Side-chain swaps in a minibinder against an AraC effector-binding domain

The surface covered by the binder was a patch of aromatic side chains, bordered by the charged residues of a helix and by proline-rich loops. It belonged to an AraC effector-binding domain-containing protein from Chelatococcus.

Target sequence: MYPVQIRELAPVRVVAIRHIGPYEGTGPTFDRLWAWARARGPLPVDLRVFSVYHDDPTLVPAGSLRCDVAMYIGPDAQSDSVVTVGEIPGGRHAVLRLKGPYSLVPQASRWLLETWLPQHGERPTRAPFDEYLNNPAIVPPEELRTDICLPLAG

Starting binder, 67 residues: DDDDDDEELRQLLERAEEVAEVFGLSPEEREELLEEVRKRFRENGGDTFGAYMFIAMFAMLRAEARQ

Structure prediction before any mutation:
Amino acid sequence: MYPVQIRELAPVRVVAIRHIGPYEGTGPTFDRLWAWARARGPLPVDLRVFSVYHDDPTLVPAGSLRCDVAMYIGPDAQSDSVVTVGEIPGGRHAVLRLKGPYSLVPQASRWLLETWLPQHGERPTRAPFDEYLNNPAIVPPEELRTDICLPLAG
Amino acid sequence: DDDDDDEELRQLLERAEEVAEVFGLSPEEREELLEEVRKRFRENGGDTFGAYMFIAMFAMLRAEARQ
Repeated sequence: MYPVQIRELAPVRVVAIRHIGPYEGTGPTFDRLWAWARARGPLPVDLRVFSVYHDDPTLVPAGSLRCDVAMYIGPDAQSDSVVTVGEIPGGRHAVLRLKGPYSLVPQASRWLLETWLPQHGERPTRAPFDEYLNNPAIVPPEELRTDICLPLAG
Repeated sequence: DDDDDDEELRQLLERAEEVAEVFGLSPEEREELLEEVRKRFRENGGDTFGAYMFIAMFAMLRAEARQ
């Protein structure tokens, strides 16, 4: 059982790289996004980092799954040959704040969708996403904080 | 199975070596990075996502410290 709150979130302007394939394979795609970000100069203090999952892995073949690895990196970031500008929509979300290694995220996400959602009678609307709240090079894996966010109707 | 894990770890270590070279890490920093990548991979059931995130953030922290 995980702590879940319903929150009204603001939309976020992001740059993203589309990952096509199994969701457990997004590490190298994020590495490309980090390389792009570092090449642009110092990272802003208000950097925010996300994964957005567009497909249900129970309905879509693993080789066709779409995930956007994304970041907010200032209000003026532009698309180029590597990244595409997009938006994570705002609105009402279920927010599960997970503490622990990133390897716990799939289990917590499954629990949110399969247990919490039916128990609370909520309806999902758009792609769920993760937000990675702290720095793995600064804190040990057991202290990592990840928000698992599920957009809700109404 | 074991062969797949060995290949994934090899790819991670190769990427960590590339990062160490690009950012001019000292031999001590390089060894620290490689050891931590191995540790995270093995202790977290072959979780490559966390290792890639660590590699990226380790490099940024070291670059900031040089400024």

Nothing was tested at the bench; all structures and effects on binding were model predictions.

At the start, the binder's third helix lay across target Phe30, Trp34, Tyr102 and Tyr132. Its first helix faced target Asp31 and Arg38, and its second reached target Pro136 and Pro141. Each step made one swap in the best design so far.

Step 1. With F23Y installed, the design was predicted to be a superior binder. Binder Phe23, in the first helix, had rested against target Arg38, and tyrosine did the same. A ring bearing a hydroxyl may better suit such a charged neighbour, though no new hydrogen bond appeared. The swap was kept.

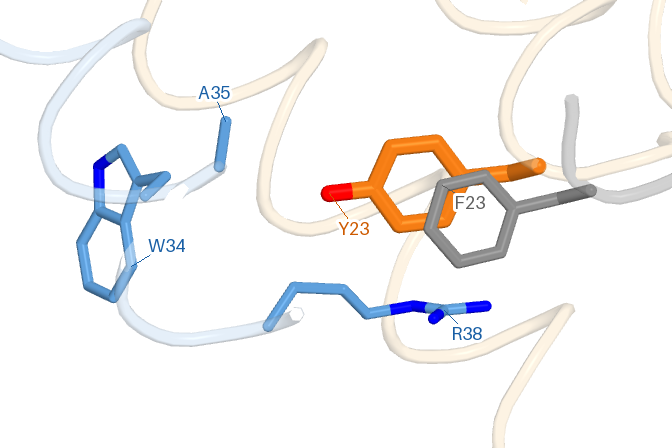
F23Y, with the old side chain in gray, the new one in orange, and target Trp34, Ala35 and Arg38 in blue. Only one of the repeated predictions is pictured each time, with dashes for its possible hydrogen bonds; only those that persist from model to model count as bonds in the text.

Step 2. M53I rendered the binder far less potent in the prediction. Binder Met53, in the third helix, had nestled among target Phe30, Trp34, Tyr102 and Tyr132; with isoleucine, the binder could not be placed reliably. A flexible, unbranched chain can bend between rings, which the shorter, branched isoleucine probably could not. Met53 stayed.

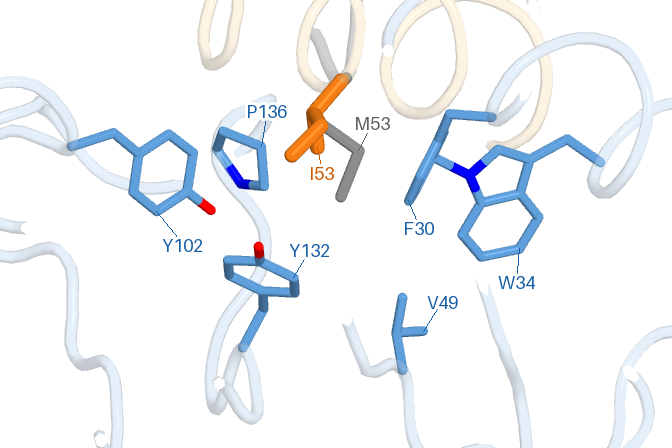
M53I among target Phe30, Trp34, Tyr102 and Tyr132.

Step 3. The swap modeled here was A63Q, and it appeared to impair binding. Binder Ala63, late in the third helix, had only grazed target Arg38, whereas glutamine formed a hydrogen bond with it. That gain did not explain the result, although an exposed hydrogen bond often fails to repay the cost of displacing water and immobilizing side chains. The swap was dropped.

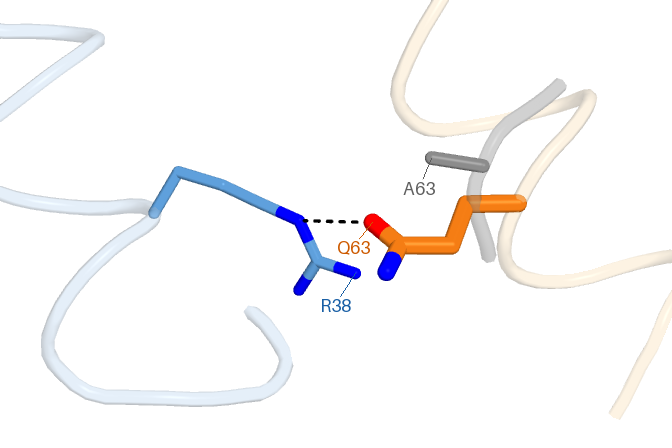
A63Q beside target Arg38.

Step 4. Introduced into this binder, M57L was a predicted improvement for binding. Like the methionine before it, this third-helix leucine touched target Trp34, Asn135 and Pro136. With the partners unchanged, the benefit may have come from filling the same space with a less flexible hydrophobic chain that suits a helix. Leu57 was carried forward with Tyr23.

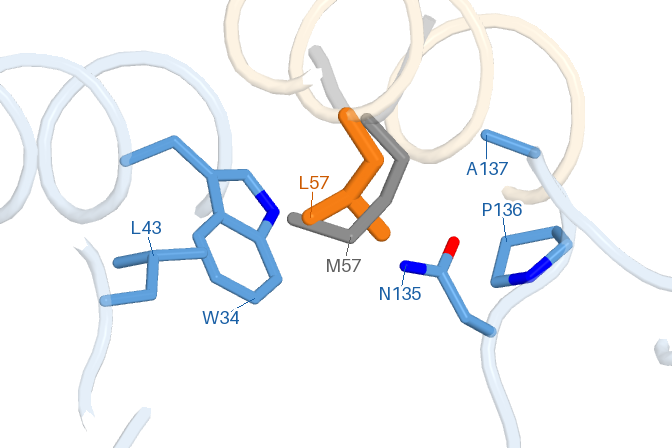
M57L near target Trp34, Asn135 and Pro136.

Step 5. In the F49Y variant, computed recognition of the target was far poorer than in the best design so far. Binder Phe49, early in the third helix, had sat among target Phe30, Tyr102 and Tyr132, and the variant gave no dependable complex. Only a hydroxyl had been added, suggesting little room or little tolerance for polarity at the ring's tip. Phe49 was retained.

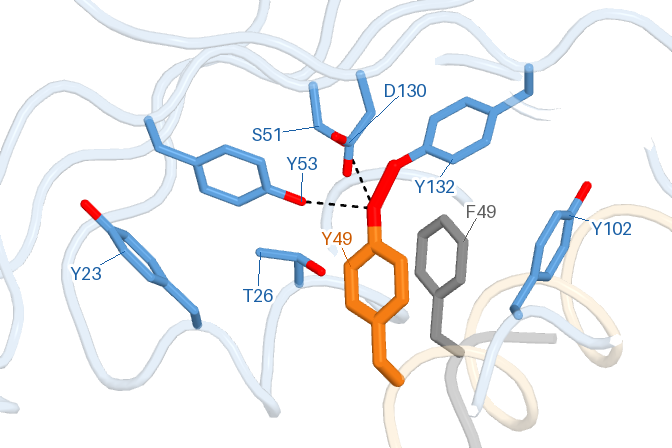
F49Y with target Ser51, Tyr102, Asp130 and Tyr132.

Step 6. With R15M installed, the design was expected to be a greatly inferior binder. Binder Arg15, in the first helix, had lain against target Asp31 and formed a salt bridge with it. Methionine offered a long chain without the charge, and the binder's placement became uncertain, plausibly for want of that pairing. The swap was discarded.

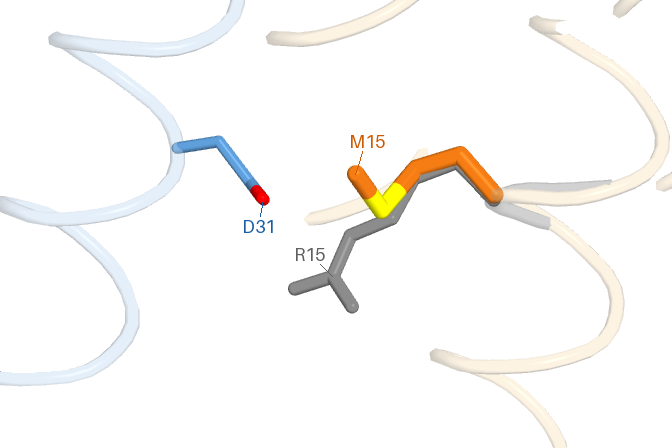
R15M, overlaid on the earlier design's pose, beside target Asp31.

Step 7. M53Y rendered the modeled binder much less potent. Binder Met53 had been in contact with target Phe30, Trp34 and Tyr102, but no trustworthy arrangement emerged with tyrosine. An aromatic neighbourhood need not welcome another ring, and this one was probably too broad and rigid for the gap. Methionine remained.

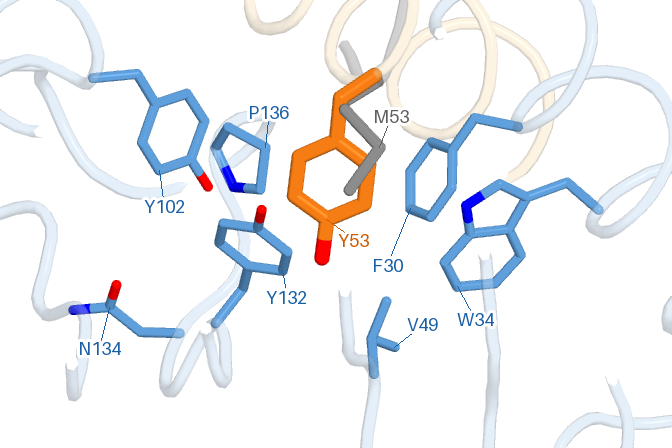
M53Y among target Phe30, Trp34, Tyr102 and Tyr132.

Step 8. E8I was modeled next, and it appeared to enhance binding. Neither glutamate nor isoleucine at this first-helix position made lasting contact with the target, so the interface offered no explanation. Removing a charge from the binder's very acidic N-terminal stretch might have acted indirectly. Ile8 joined Tyr23 and Leu57.

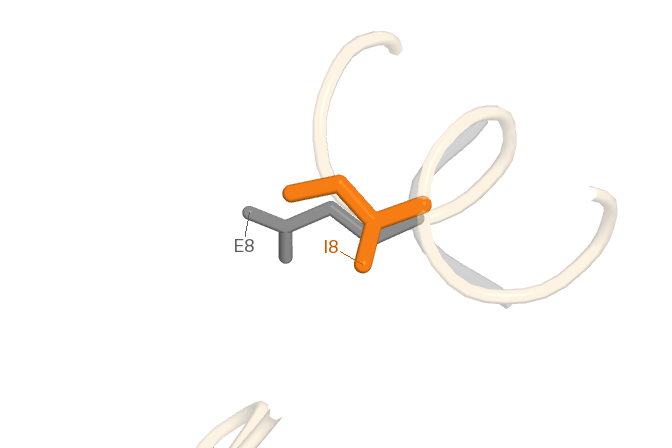
E8I on the binder, with no target residue near enough to be drawn.

Step 9. Introduced into this binder, F49R was a severe setback for predicted binding. The phenyl ring had fitted against target Phe30, Tyr102 and Tyr132, while arginine left the binding mode unresolved. Burying a charge in place of that ring was probably too costly. The swap was not kept.

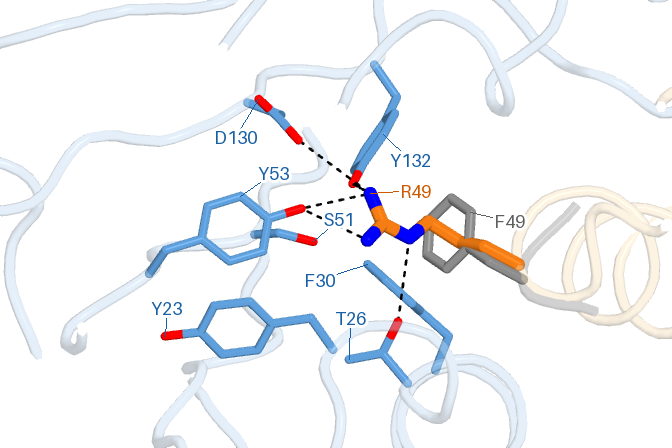
F49R with target Phe30, Asp130 and Tyr132.

Step 10. In the R15Q variant, predicted recognition fell far below that of the best design so far. Binder Arg15 had paired with target Asp31, and with glutamine no convincing complex formed. Since polar glutamine and nonpolar methionine both fared badly, the position seemed to need arginine's positive charge, perhaps also its reach. Arg15 stayed.

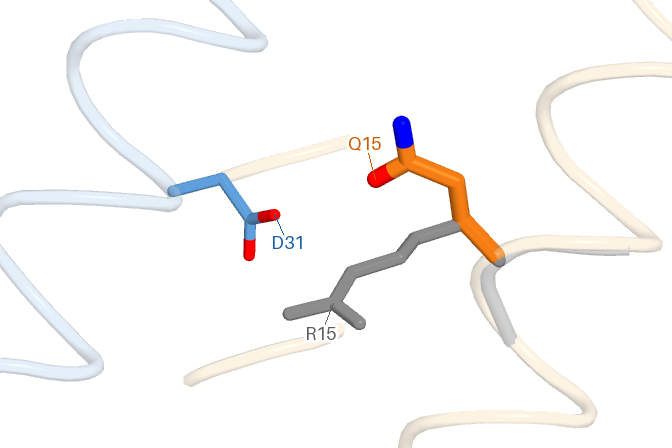
R15Q, overlaid on the earlier design's pose, near target Asp31.

Step 11. With E64L installed, the binder was computed to be far inferior. Binder Glu64, near the end of the third helix, had leaned on target Pro42 and hydrogen-bonded to the backbone of target Leu43. Leucine's side chain cannot make that bond, which may be why the variant found no clear seat on the target. Glu64 was retained.

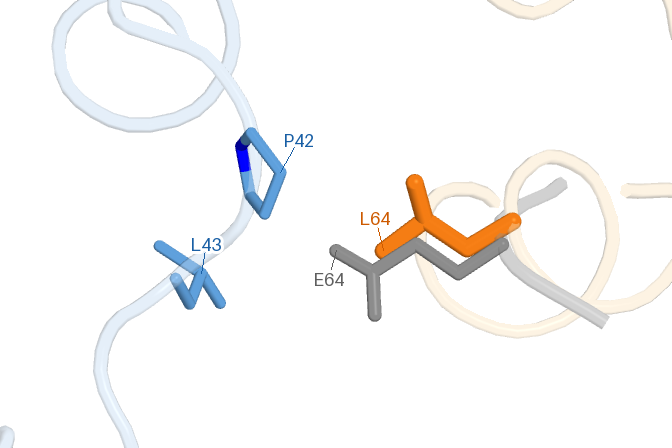
E64L beside target Pro42 and Leu43.

Step 12. Y52I rendered the binder much less potent, by prediction. Binder Tyr52, in the third helix, had covered Gly27, Pro28 and Asp31 on a target helix; with isoleucine, the docking was doubtful. Glycine leaves a shallow patch of backbone exposed, which a flat ring probably covered better than a short, branched chain could. The swap was dropped.

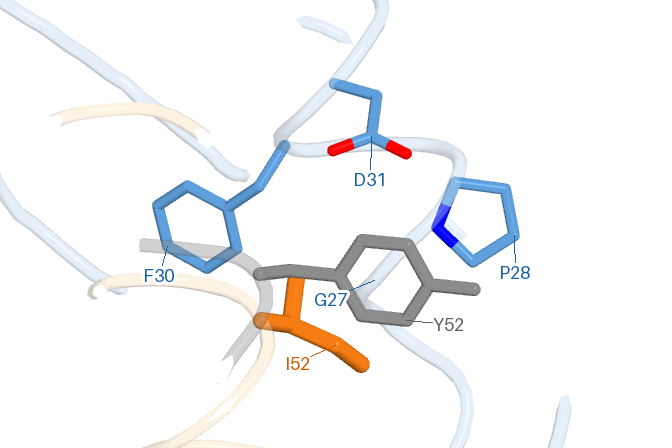
Y52I with target Gly27, Pro28, Phe30 and Asp31.

Step 13. The model in this case carried M53W, which appeared to impair binding severely. Methionine's fit against target Phe30, Trp34 and Tyr102 gave way to an unreliable complex. Taken with isoleucine and tyrosine, bulky tryptophan suggested a narrow space suited to a slender, pliable chain. Binder Met53 again stayed.

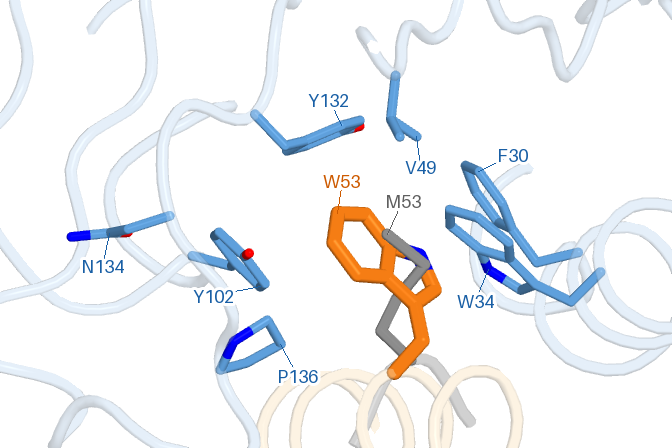
M53W among target Phe30, Trp34, Tyr102 and Tyr132.

Step 14. Introduced into this binder, M60Y was a setback for modeled binding. This third-helix tyrosine kept methionine's contacts with target Trp34, Arg38 and Leu43. Elsewhere, binder Tyr23 gained a hydrogen bond to target Arg38, and binder Leu61 met target Ile138. These additions did not account for the decline; the large, polar-tipped ring may have fitted awkwardly. The swap was discarded.

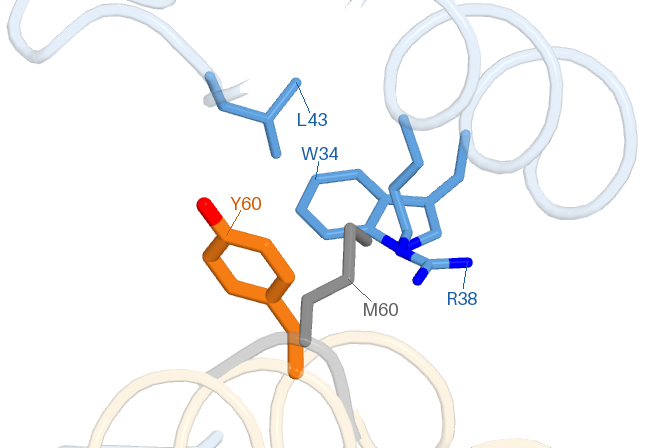
M60Y near target Trp34, Arg38 and Leu43.

Step 15. In the A56I variant, recognition was predicted to be much poorer than in the best design so far. Binder Ala56, midway along the third helix, had sat directly against target Trp34, and with isoleucine no bound position could be trusted. The extra bulk probably held the helix away from the ring. Alanine remained.

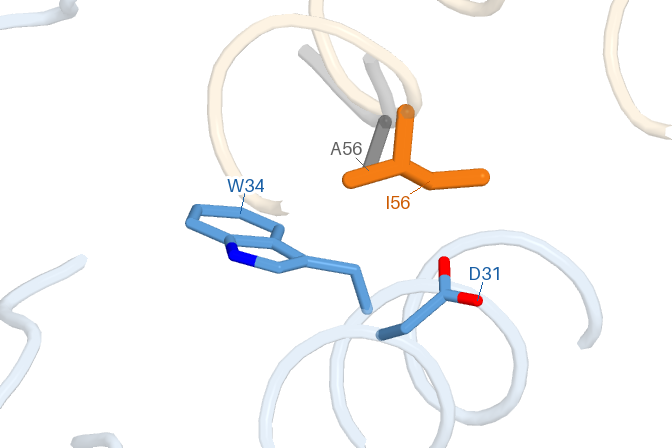
A56I beside target Asp31 and Trp34.

Step 16. With F49M installed, the design was predicted to be a far weaker binder. Methionine still reached target Phe30, Tyr102 and Tyr132, and also touched target Gly27, so lost partners were not the explanation. Alongside tyrosine and arginine, it suggested that the site preferred a side chain both nonpolar and aromatic. Binder Phe49 stayed.

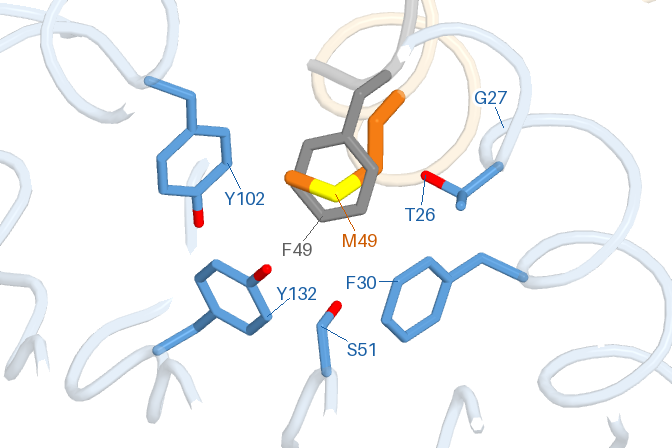
F49M with target Gly27, Phe30, Tyr102 and Tyr132.

Step 17. M60I rendered the binder more potent in the model. Isoleucine met target Trp34, Arg38 and Leu43, as methionine and tyrosine had, so the contacts alone did not separate them. A compact, branched hydrophobe perhaps fitted more snugly than either a flexible chain or a large ring. Ile60 was kept.

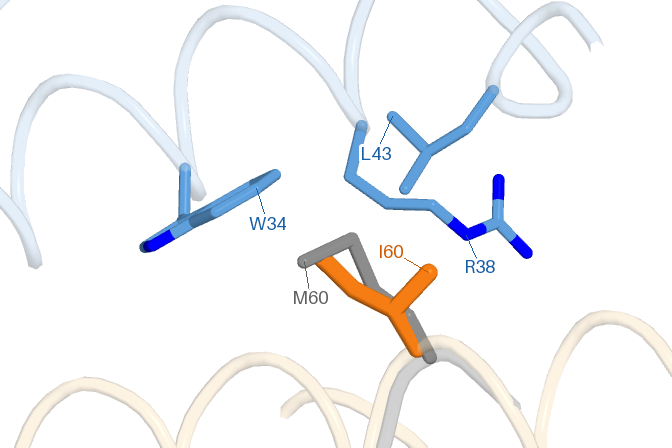
M60I near target Trp34, Arg38 and Leu43.

Step 18. The swap modeled here was L57Q, and it appeared to weaken binding. Glutamine preserved leucine's contacts with target Trp34, Asn135 and Pro136, but put an amide between largely nonpolar rings. With leucine ahead of both methionine and glutamine, the position seemed to favor a hydrophobic chain of limited flexibility. Binder Leu57 was retained.

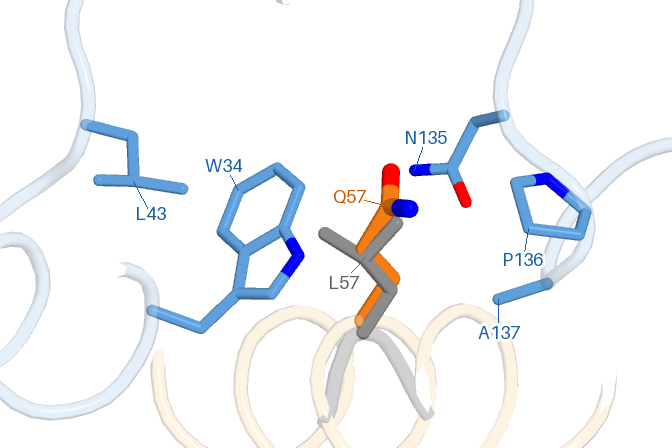
L57Q near target Trp34, Asn135 and Pro136.

The best design overall carried E8I, F23Y, M57L and M60I. It was predicted to bind far better than the starting design, and its interface was modeled with confidence.

Final sequence: DDDDDDEILRQLLERAEEVAEVYGLSPEEREELLEEVRKRFRENGGDTFGAYMFIALFAILRAEARQ

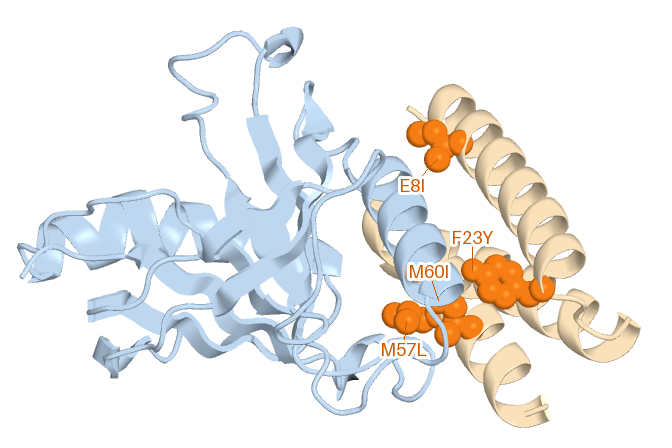
The whole final complex, with the target in pale blue, the binder in pale orange, and the side chains changed by E8I, F23Y, M57L and M60I as orange spheres.

Against this target, the predictions favored a third helix closely fitted to the aromatic patch. On the binder, that meant a plain phenyl ring at 49, tyrosine's broad face at 52, slender methionine at 53 and small alanine at 56, with leucine at 57 and isoleucine at 60 against target Trp34. Around this core they favored keeping the salt bridge from binder Arg15 to target Asp31 and the hydrogen bond from binder Glu64 to the backbone of target Leu43. Binder Tyr23 beside target Arg38 also helped, as did binder Ile8, for reasons the contacts did not reveal.

The predictions disfavored, on the binder, adding polarity or losing the ring at 49, branched or aromatic chains at 53, isoleucine at 52 or 56, glutamine at 57 or 63, tyrosine at 60, and the uncharged replacements tried at 15 and 64. Extra contacts were a poor guide: the predicted gains at the interface came from conservative swaps that kept the same target partners.